User: How can a nanobody grip a site made mostly of loops, where greasy side chains lie beside charged groups and backbone that needs hydrogen-bond partners? The target is a DUF1223 domain-containing protein from Burkholderiaceae.

Target sequence: MRPSSASALFAICISLCAASANAASGNTCSASSPAHRAALVELYTSEGCNSCPPADNWLGALDHARRTDTIVPLALHVDYWDNRAWKDRFAQAAFTTRQQQLTSAGSGHVVYTPEIFVGGKELRDWSSDASFESRIKQLNSETPLADIHIDGHPSAPGHIAFNASFTARKNLPDDVVAYAAVYENQLVSAVNGGENNGATLHHDRVVRQWIGPIRLTEGRAQLSGDYASDAMRFGVVAFVERGTNGEVLQVAELASCGG

Starting nanobody: EVQLVESGGGLVQAGGFLRLSCELRGSTLSNYTMAWFRQAPGKEREFVAGMLPLENYAEFVKGRFTISRDNAKSTVYLQMSSLKPEDTAIYFCARGDSSGSPGYEEDLAYWGRGTQVTVSS

Co-folded model of the target and the binder:
């Protein structure tokens, strides 16, 4: 008369459930790519280009709509408006090189500013709402070929360290490369040269750090970086593209990290 | 009034060289978008080369043609080498309204009358 020895085995299983509470840490930030193909919108621009401010403002308005799971805008300042007397402080030679690569891979023959690529393909009629929304709907109707995850955590005082992880789905092409970008919002620039000399320009989504390319090895890749912990000003974009033609296959954004 | 005046066209044998000039009158050249287009008989006008200010070339002329500008002379040049019979066309110079204008035909506000290039075999 005592079949009561079964009650001691259940107490050990309850202590294993307490370990899952650490996965809900509120000090880390994360974002994952959506279940549909997100649209990377790349604006190639310069503070030295007098036709560029309307496109800069258009790109900032896209960010205001908070469409991060459908549209991911970035502004990339090219260096070919620079001269001995004046430089665009946001210009990077890598952005000029990328613009040339995207143009040479596509049906376009001209590198210019303002120039807009959606999913790695030029959209000359970007100022037409109908044309833009049609391209976005087309991309967003497609199943992505990769999954992207971005983790952010505090590192140094006032800084966020991030890791972007890239995982191939089945049927991913073997020529895929990955990138990450740190962008800055709420920029105000007093321009003292070029065609906009004497203007005050406002920018959002300006790429400040450019990381990559790296190839996916065995269907995987990782990129890491660090940026200032100001969620109103800074964020991270990670994306994958075909190395041969620049077709953007998936995008993710970590827009709210820090504080 | 802004005017574009092309010159330097003519008859040349295949494999030869020509230098086309485009003088801008009534304005400074500055950093305006400048482009060369061509139109062969019975064909649509097509882009050849542009300066925006980065040099851009149609695939069929890469390595053979070079665009340049001289702001002091308000002149744009097209240096043509290794000319082929297929290069026979009227060559037009065009200018945008700004340095940021695309080099596509519909975005160029000012056009010259053109200069004839004929390449014999």
């Amino acid at each position: 008369m005592r079949p009561s020895s079964a009650s001691a085995l259940f107490a050990i299983c309850i202590s294993l459930c307490a370990a899952s509470a650490n996965a809900a840490s509120g000090n880390t930030c994360s974002a994952s790519s959506p279940a549909h193909r997100a649209a990377l919108v790349e604006l190639y621009t310069s503070e030295g280009c007098n036709s560029c401010p309307p496109a800069d403002n258009w790109l900032g308005a896209l960010d205001h709509a908070r469409r991060t799971d459908t549209i991911v805008p970035l502004a990339l300042h090219v260096d070919y408006w620079d001269n001995r007397a004046w430089k665009d402080r946001f210009a990077q030679a890598a952005f000029t090189t990328r613009q040339q690569q995207l143009t040479s891979a596509g049906s376009g023959h001209v590198v210019y500013t303002p120039e807009i690529f959606v999913g790695g393909k030029e959209l000359r009629d970007w100022s037409s709402d109908a044309s833009f929304e049609s391209r976005i709907k087309q991309l967003n109707s497609e199943t992505p070929l990769a999954d992207i995850h971005i983790d952010g955590h505090p590192s140094a005082p006032g800084h966020i360290a991030f890791n972007a992880s890239f995982t191939a789905r089945k049927n991913l092409p073997d020529d895929v490369v990955a990138y990450a970008a740190v962008y800055e919002n709420q920029l105000v620039s007093a321009v003292n040269g070029g065609e906009n000399n004497g203007a005050t320009l406002h920018h959002d989504r300006v790429v400040r750090q450019w990381i990559g390319p790296i190839r996916l090895t065995e269907g995987r890749a990782q990129l890491s970086g660090d940026y200032a912990s100001d969620a109103m000003r800074f964020g991270v974009v990670a994306f994958v593209e075909r190395g041969t033609n620049g077709e953007v296959l998936q995008v993710a954004e970590l827009a709210s990290c820090g504080g | 009034e802004v005017q574009l005046v092309e010159s330097g066209g003519g008859l040349v044998q295949a494999g030869g060289f020509l230098r086309l000039s485009c003088e801008l009158r009534g304005s400074t050249l500055s950093n305006y978008t400048m482009a060369w287009f061509r139109q062969a008989p019975g064909k649509e006008r097509e882009f050849v080369a542009g300066m925006l200010p980065l040099e851009n070339y149609a695939e069929f002329v890469k390595g053979r043609f070079t665009i340049s500008r001289d702001n002091a002379k308000s002149t744009v040049y097209l240096q043509m080498s290794s000319l082929k019979p297929e290069d026979t066309a009227i060559y037009f110079c065009a200018r945008g309204d700004s340095s940021g204008s695309p080099g596509y035909e519909e975005d160029l506000a000012y056009w010259g009358r053109g200069t004839q290039v004929t390449v014999s075999s």

Advisor: It has to cover nonpolar surface while replacing the hydrogen bonds that polar groups make with water. All structures and outcomes here are computed, and none is confirmed by experiment. Numbering is sequential along each chain, with no antibody scheme. Each variant mutates the best binder so far, the incumbent.

User: What do N56->V in CDR2 and P102->F in CDR3 do?

Advisor: The pair is predicted to be deleterious. Both add hydrophobic surface, but neither the start nor this variant has a reliable placement on the target, so contacts cannot explain it.

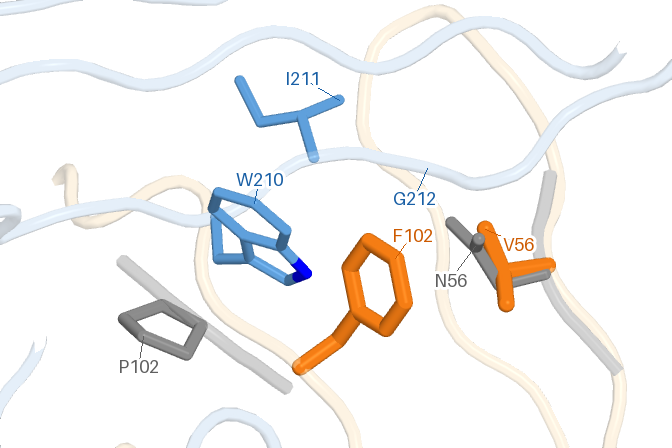
N56->V and P102->F near target W210, I211 and G212, with the old binder overlaid on the new pose, old side chains gray, new ones orange and target residues blue. Each close-up shows one of several predicted models, with close polar atoms joined by dashes; the text follows the consensus of the predictions, so the two can differ.

User: And L54->F in CDR2?

Advisor: Predicted affinity decreases. An aromatic ring replaces a branched chain, and the binding mode remains uncertain.

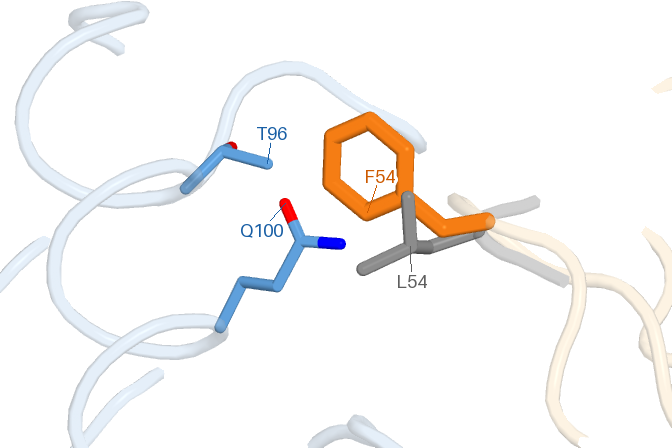
L54->F near target T96 and Q100, with the old binder overlaid on the new pose.

User: What about L54->G with Y104->S in CDR3?

Advisor: This variant is predicted to bind worse than the start. Both positions lose bulk, with no dependable contacts to interpret.

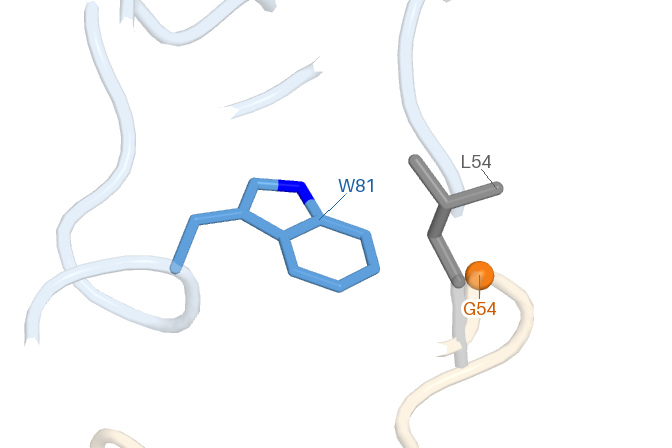
L54->G near target W81, with the old binder overlaid on the new pose.

User: L52->T and Y57->R, both in CDR2?

Advisor: Together they are predicted to diminish binding. The loop becomes more polar and positive, still without a settled position on the target.

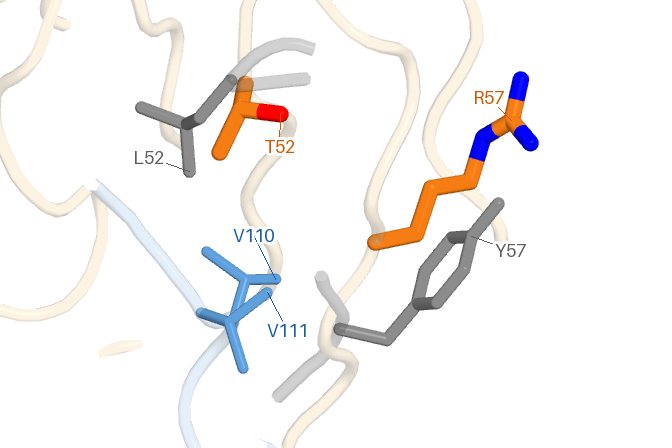
L52->T and Y57->R near target V110 and V111.

User: How does N56->I fare?

Advisor: It is predicted to be deleterious, so the start remains the incumbent. Losing the polar amide may matter, but the pose is too uncertain to tell.

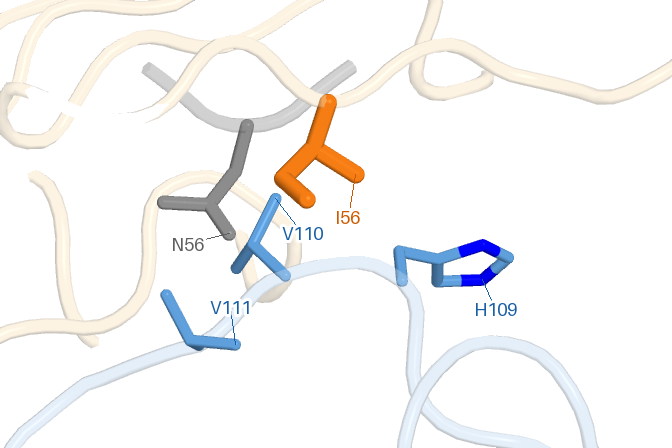
N56->I near target H109, V110 and V111.

User: And P102->A?

Advisor: This mutation is predicted to boost binding and is carried forward. A credible pose emerges, with binder A102 against target Y112. Removing proline frees the backbone and restores its NH, which may help CDR3 fit. Phenylalanine would do that too, but it is much bulkier and came with another mutation.

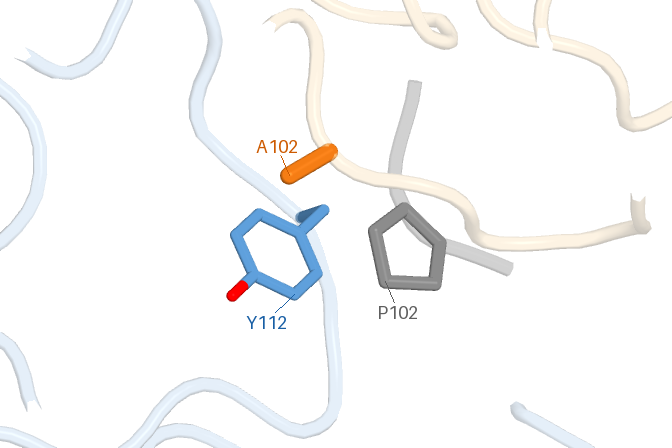
P102->A beside target Y112.

User: What does P53->F do in CDR2?

Advisor: Predicted affinity increases, making this the incumbent. Like proline, phenylalanine rests against target Y80 and W81, perhaps covering their rings better. Elsewhere, binder F37 meets target H109, binder N56 hydrogen-bonds to the target G108 backbone, and the binder G103 backbone bonds to target H109. Binder L52 and L54 leave target W81 and V111, respectively, so the benefit may come from a wider rearrangement.

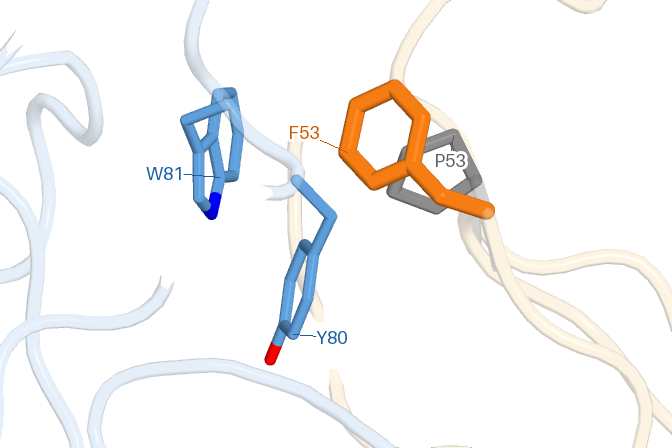
P53->F beside target Y80 and W81.

User: L52->F with E106->Y in CDR3?

Advisor: The variant is predicted to bind far worse. Binder position 52 extends its reach from target Y112 to Y80 and W81 as well, but binder position 106 trades its salt bridge with target R124 for simple packing. The contacts just gained by binder F37, N56 and G103 also vanish. Either the lost charge pairing or the extra bulk could be responsible.

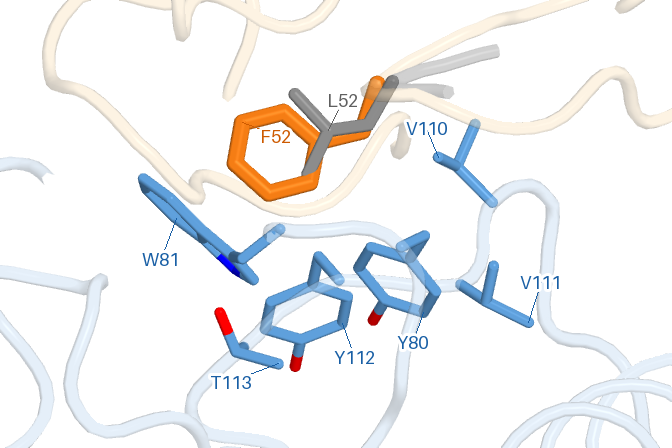
L52->F among target Y80, W81 and V110 through T113.

User: What about S99->T and G103->L in CDR3?

Advisor: They are predicted to diminish binding. Threonine keeps serine's hydrogen bond to target E195, while leucine touches target V110 and gives up glycine's backbone bond to target H109. Binder F37 and Y104 also leave that histidine, suggesting that the new packing does not repay the disruption.

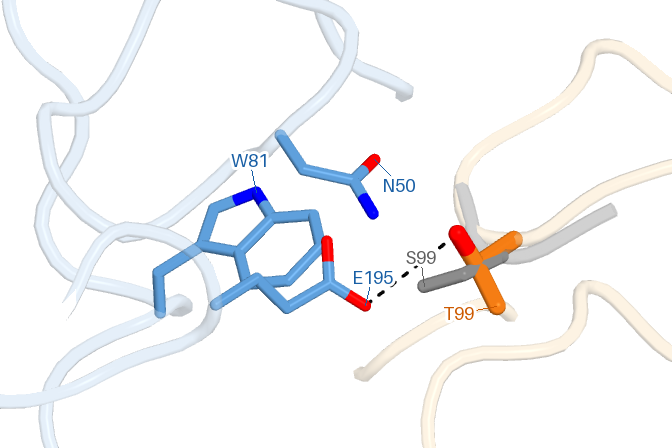
S99->T near target N50, W81 and E195.

User: And F53->K with N56->Q?

Advisor: This pair is predicted to be beneficial, and both are kept. Lysine still lies against target Y80 and W81, as its long, positively tipped chain suits aromatic faces. Binder N56 bonded to the backbone of target G108 and H109; the longer glutamine keeps the H109 bond, adds one to target Q100 and touches target V110. Binder A102 also pairs backbone to backbone with target H109, though binder N31 loses its bond to target E195. Neither mutation can be credited alone.

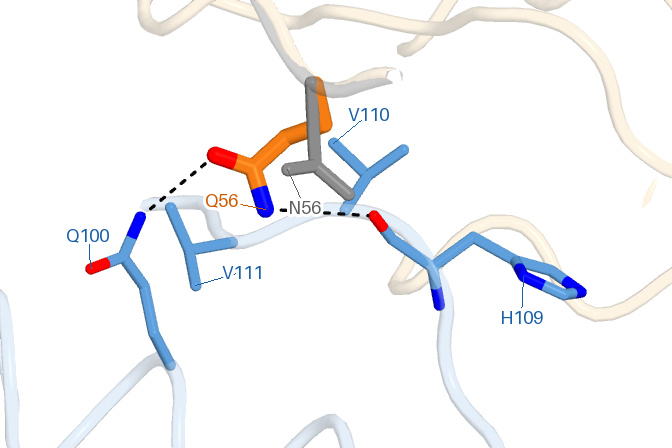
N56->Q near target Q100 and H109 through V111, with the old binder overlaid on the new pose.

User: G50->R in CDR2 with G100->R in CDR3?

Advisor: Predicted affinity decreases sharply. The glycines only graze target V110 and Y112, respectively, and with arginines the binder has no reliable placement. There may be no room for such long, charged chains.

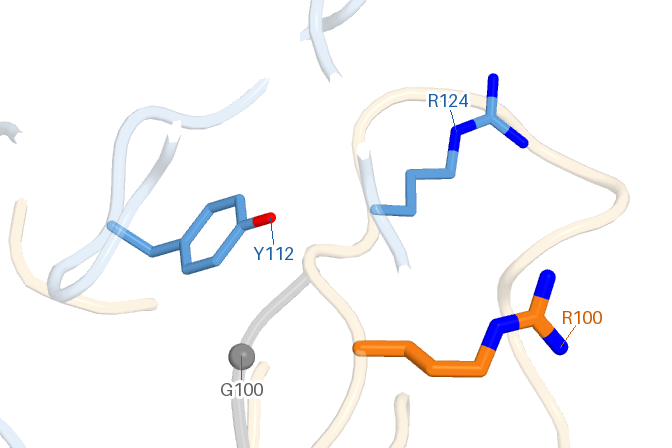
G100->R near target Y112 and R124, with the variant overlaid on the incumbent's pose.

User: How about L52->V with S101->Y in CDR3?

Advisor: The combination is predicted to bind worse. Leucine sat against target Y112, which the shorter valine merely brushes. Tyrosine replaces a marginal serine contact with packing against target R124, apparently too little compensation.

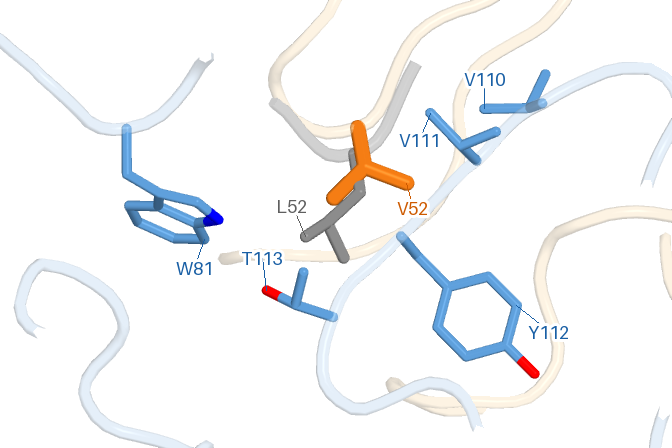
L52->V near target W81 and V110 through T113.

User: G100->V and Y104->F?

Advisor: They are predicted to be strongly deleterious. Valine presses against target Y112, which glycine only skimmed. Phenylalanine loses tyrosine's hydrogen bond to the target G106 backbone and now touches target R124, while binder Q56 loses its bond to target Q100. This variant alone cannot separate the causes.

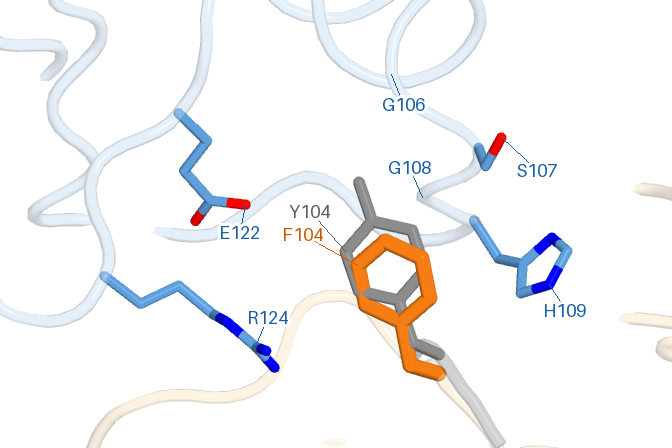
Y104->F near target G106 through H109, E122 and R124.

User: What does D107->E do in CDR3?

Advisor: It is predicted to boost binding and joins the incumbent. Both acids lie against target R124 and form a salt bridge with it. Glutamate also approaches the like-charged target E122, so the contacts do not explain the gain, though extra reach might improve the bridge's geometry.

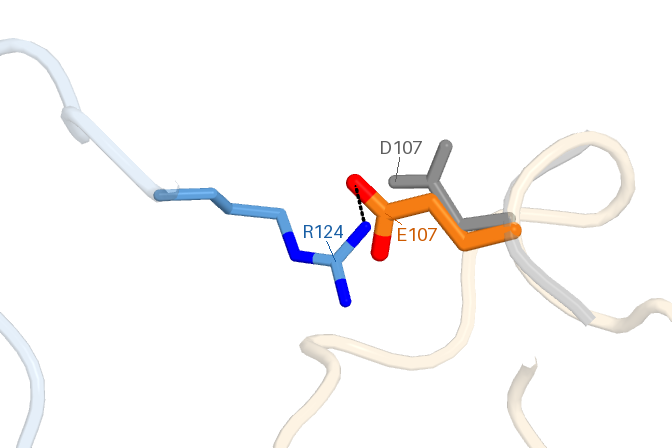
D107->E beside target R124.

User: And Y104->F alone?

Advisor: It is predicted to be neutral, and the incumbent keeps tyrosine. Contact with target G106, including the hydrogen bond, disappears, while packing against target S107 and G108 persists. The hydroxyl seems dispensable, which points to G100->V, alone or in combination, as the cause of the earlier large loss.

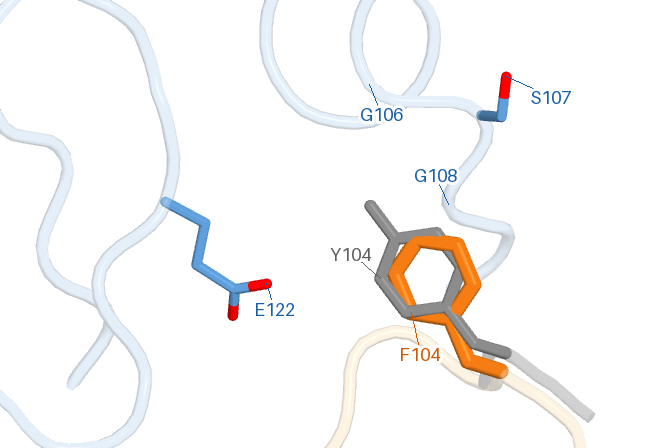
Y104->F near target G106, S107, G108 and E122.

User: What about L52->Q with S99->P?

Advisor: This variant is predicted to bind better and becomes the incumbent. Glutamine preserves leucine's packing against target Y112 and adds a hydrogen bond to the target T113 backbone. Binder N31 regains its bond to target E195. Binder position 99 has no persistent target contact just before or after this change; proline might stiffen CDR3, but the mutations' effects cannot be separated.

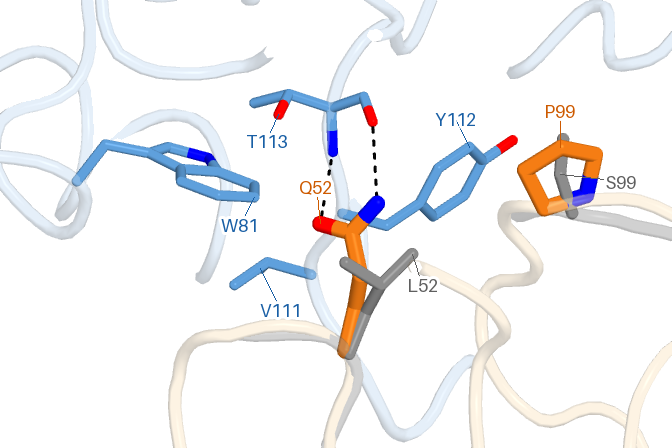
L52->Q and S99->P with target W81, V111, Y112 and T113.

User: Which design is best overall?

Advisor: The latest incumbent, carrying L52->Q, P53->K, N56->Q, S99->P, P102->A and D107->E. It is predicted to bind far better than the start, with a confidently modelled interface.

Final sequence: EVQLVESGGGLVQAGGFLRLSCELRGSTLSNYTMAWFRQAPGKEREFVAGMQKLEQYAEFVKGRFTISRDNAKSTVYLQMSSLKPEDTAIYFCARGDSPGSAGYEEELAYWGRGTQVTVSS

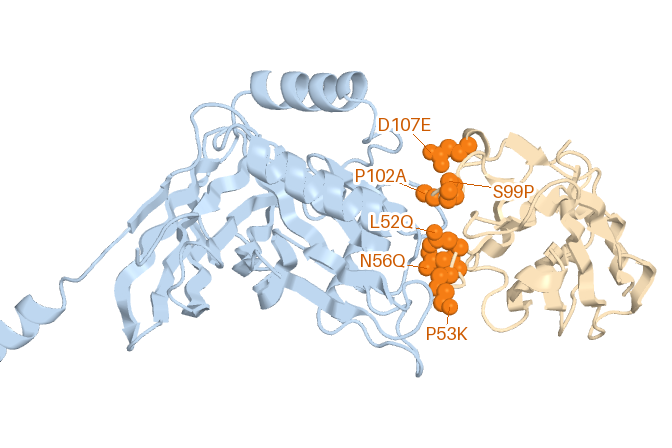
The whole final complex, with the target pale blue, the binder pale orange and side chains that differ from the start as orange spheres.

User: So what does this target want from a binder?

Advisor: The predictions favor packing combined with hydrogen bonds along the target loop from G106 to T113. In the binder's CDR2, that means glutamines at 52 and 56, which lie against this loop while bonding to target T113 and Q100. Binder K53 covers target Y80 and W81, and binder L54 supplies aliphatic contact with target Y80 and V111.

In CDR3, they favor a small alanine at 102, whose backbone pairs with target H109 and V110, and an aromatic ring at 104 against target S107 and G108. Glutamate at binder 107 complements target R124.

They disfavor variants that enlarge the binder's glycines at 50, 100 or 103, put phenylalanine or valine at 52, or remove the acid at 106, although each of those warnings comes from paired mutations. Added hydrophobic contact tends not to raise predicted affinity here when hydrogen bonds or a salt bridge are lost with it.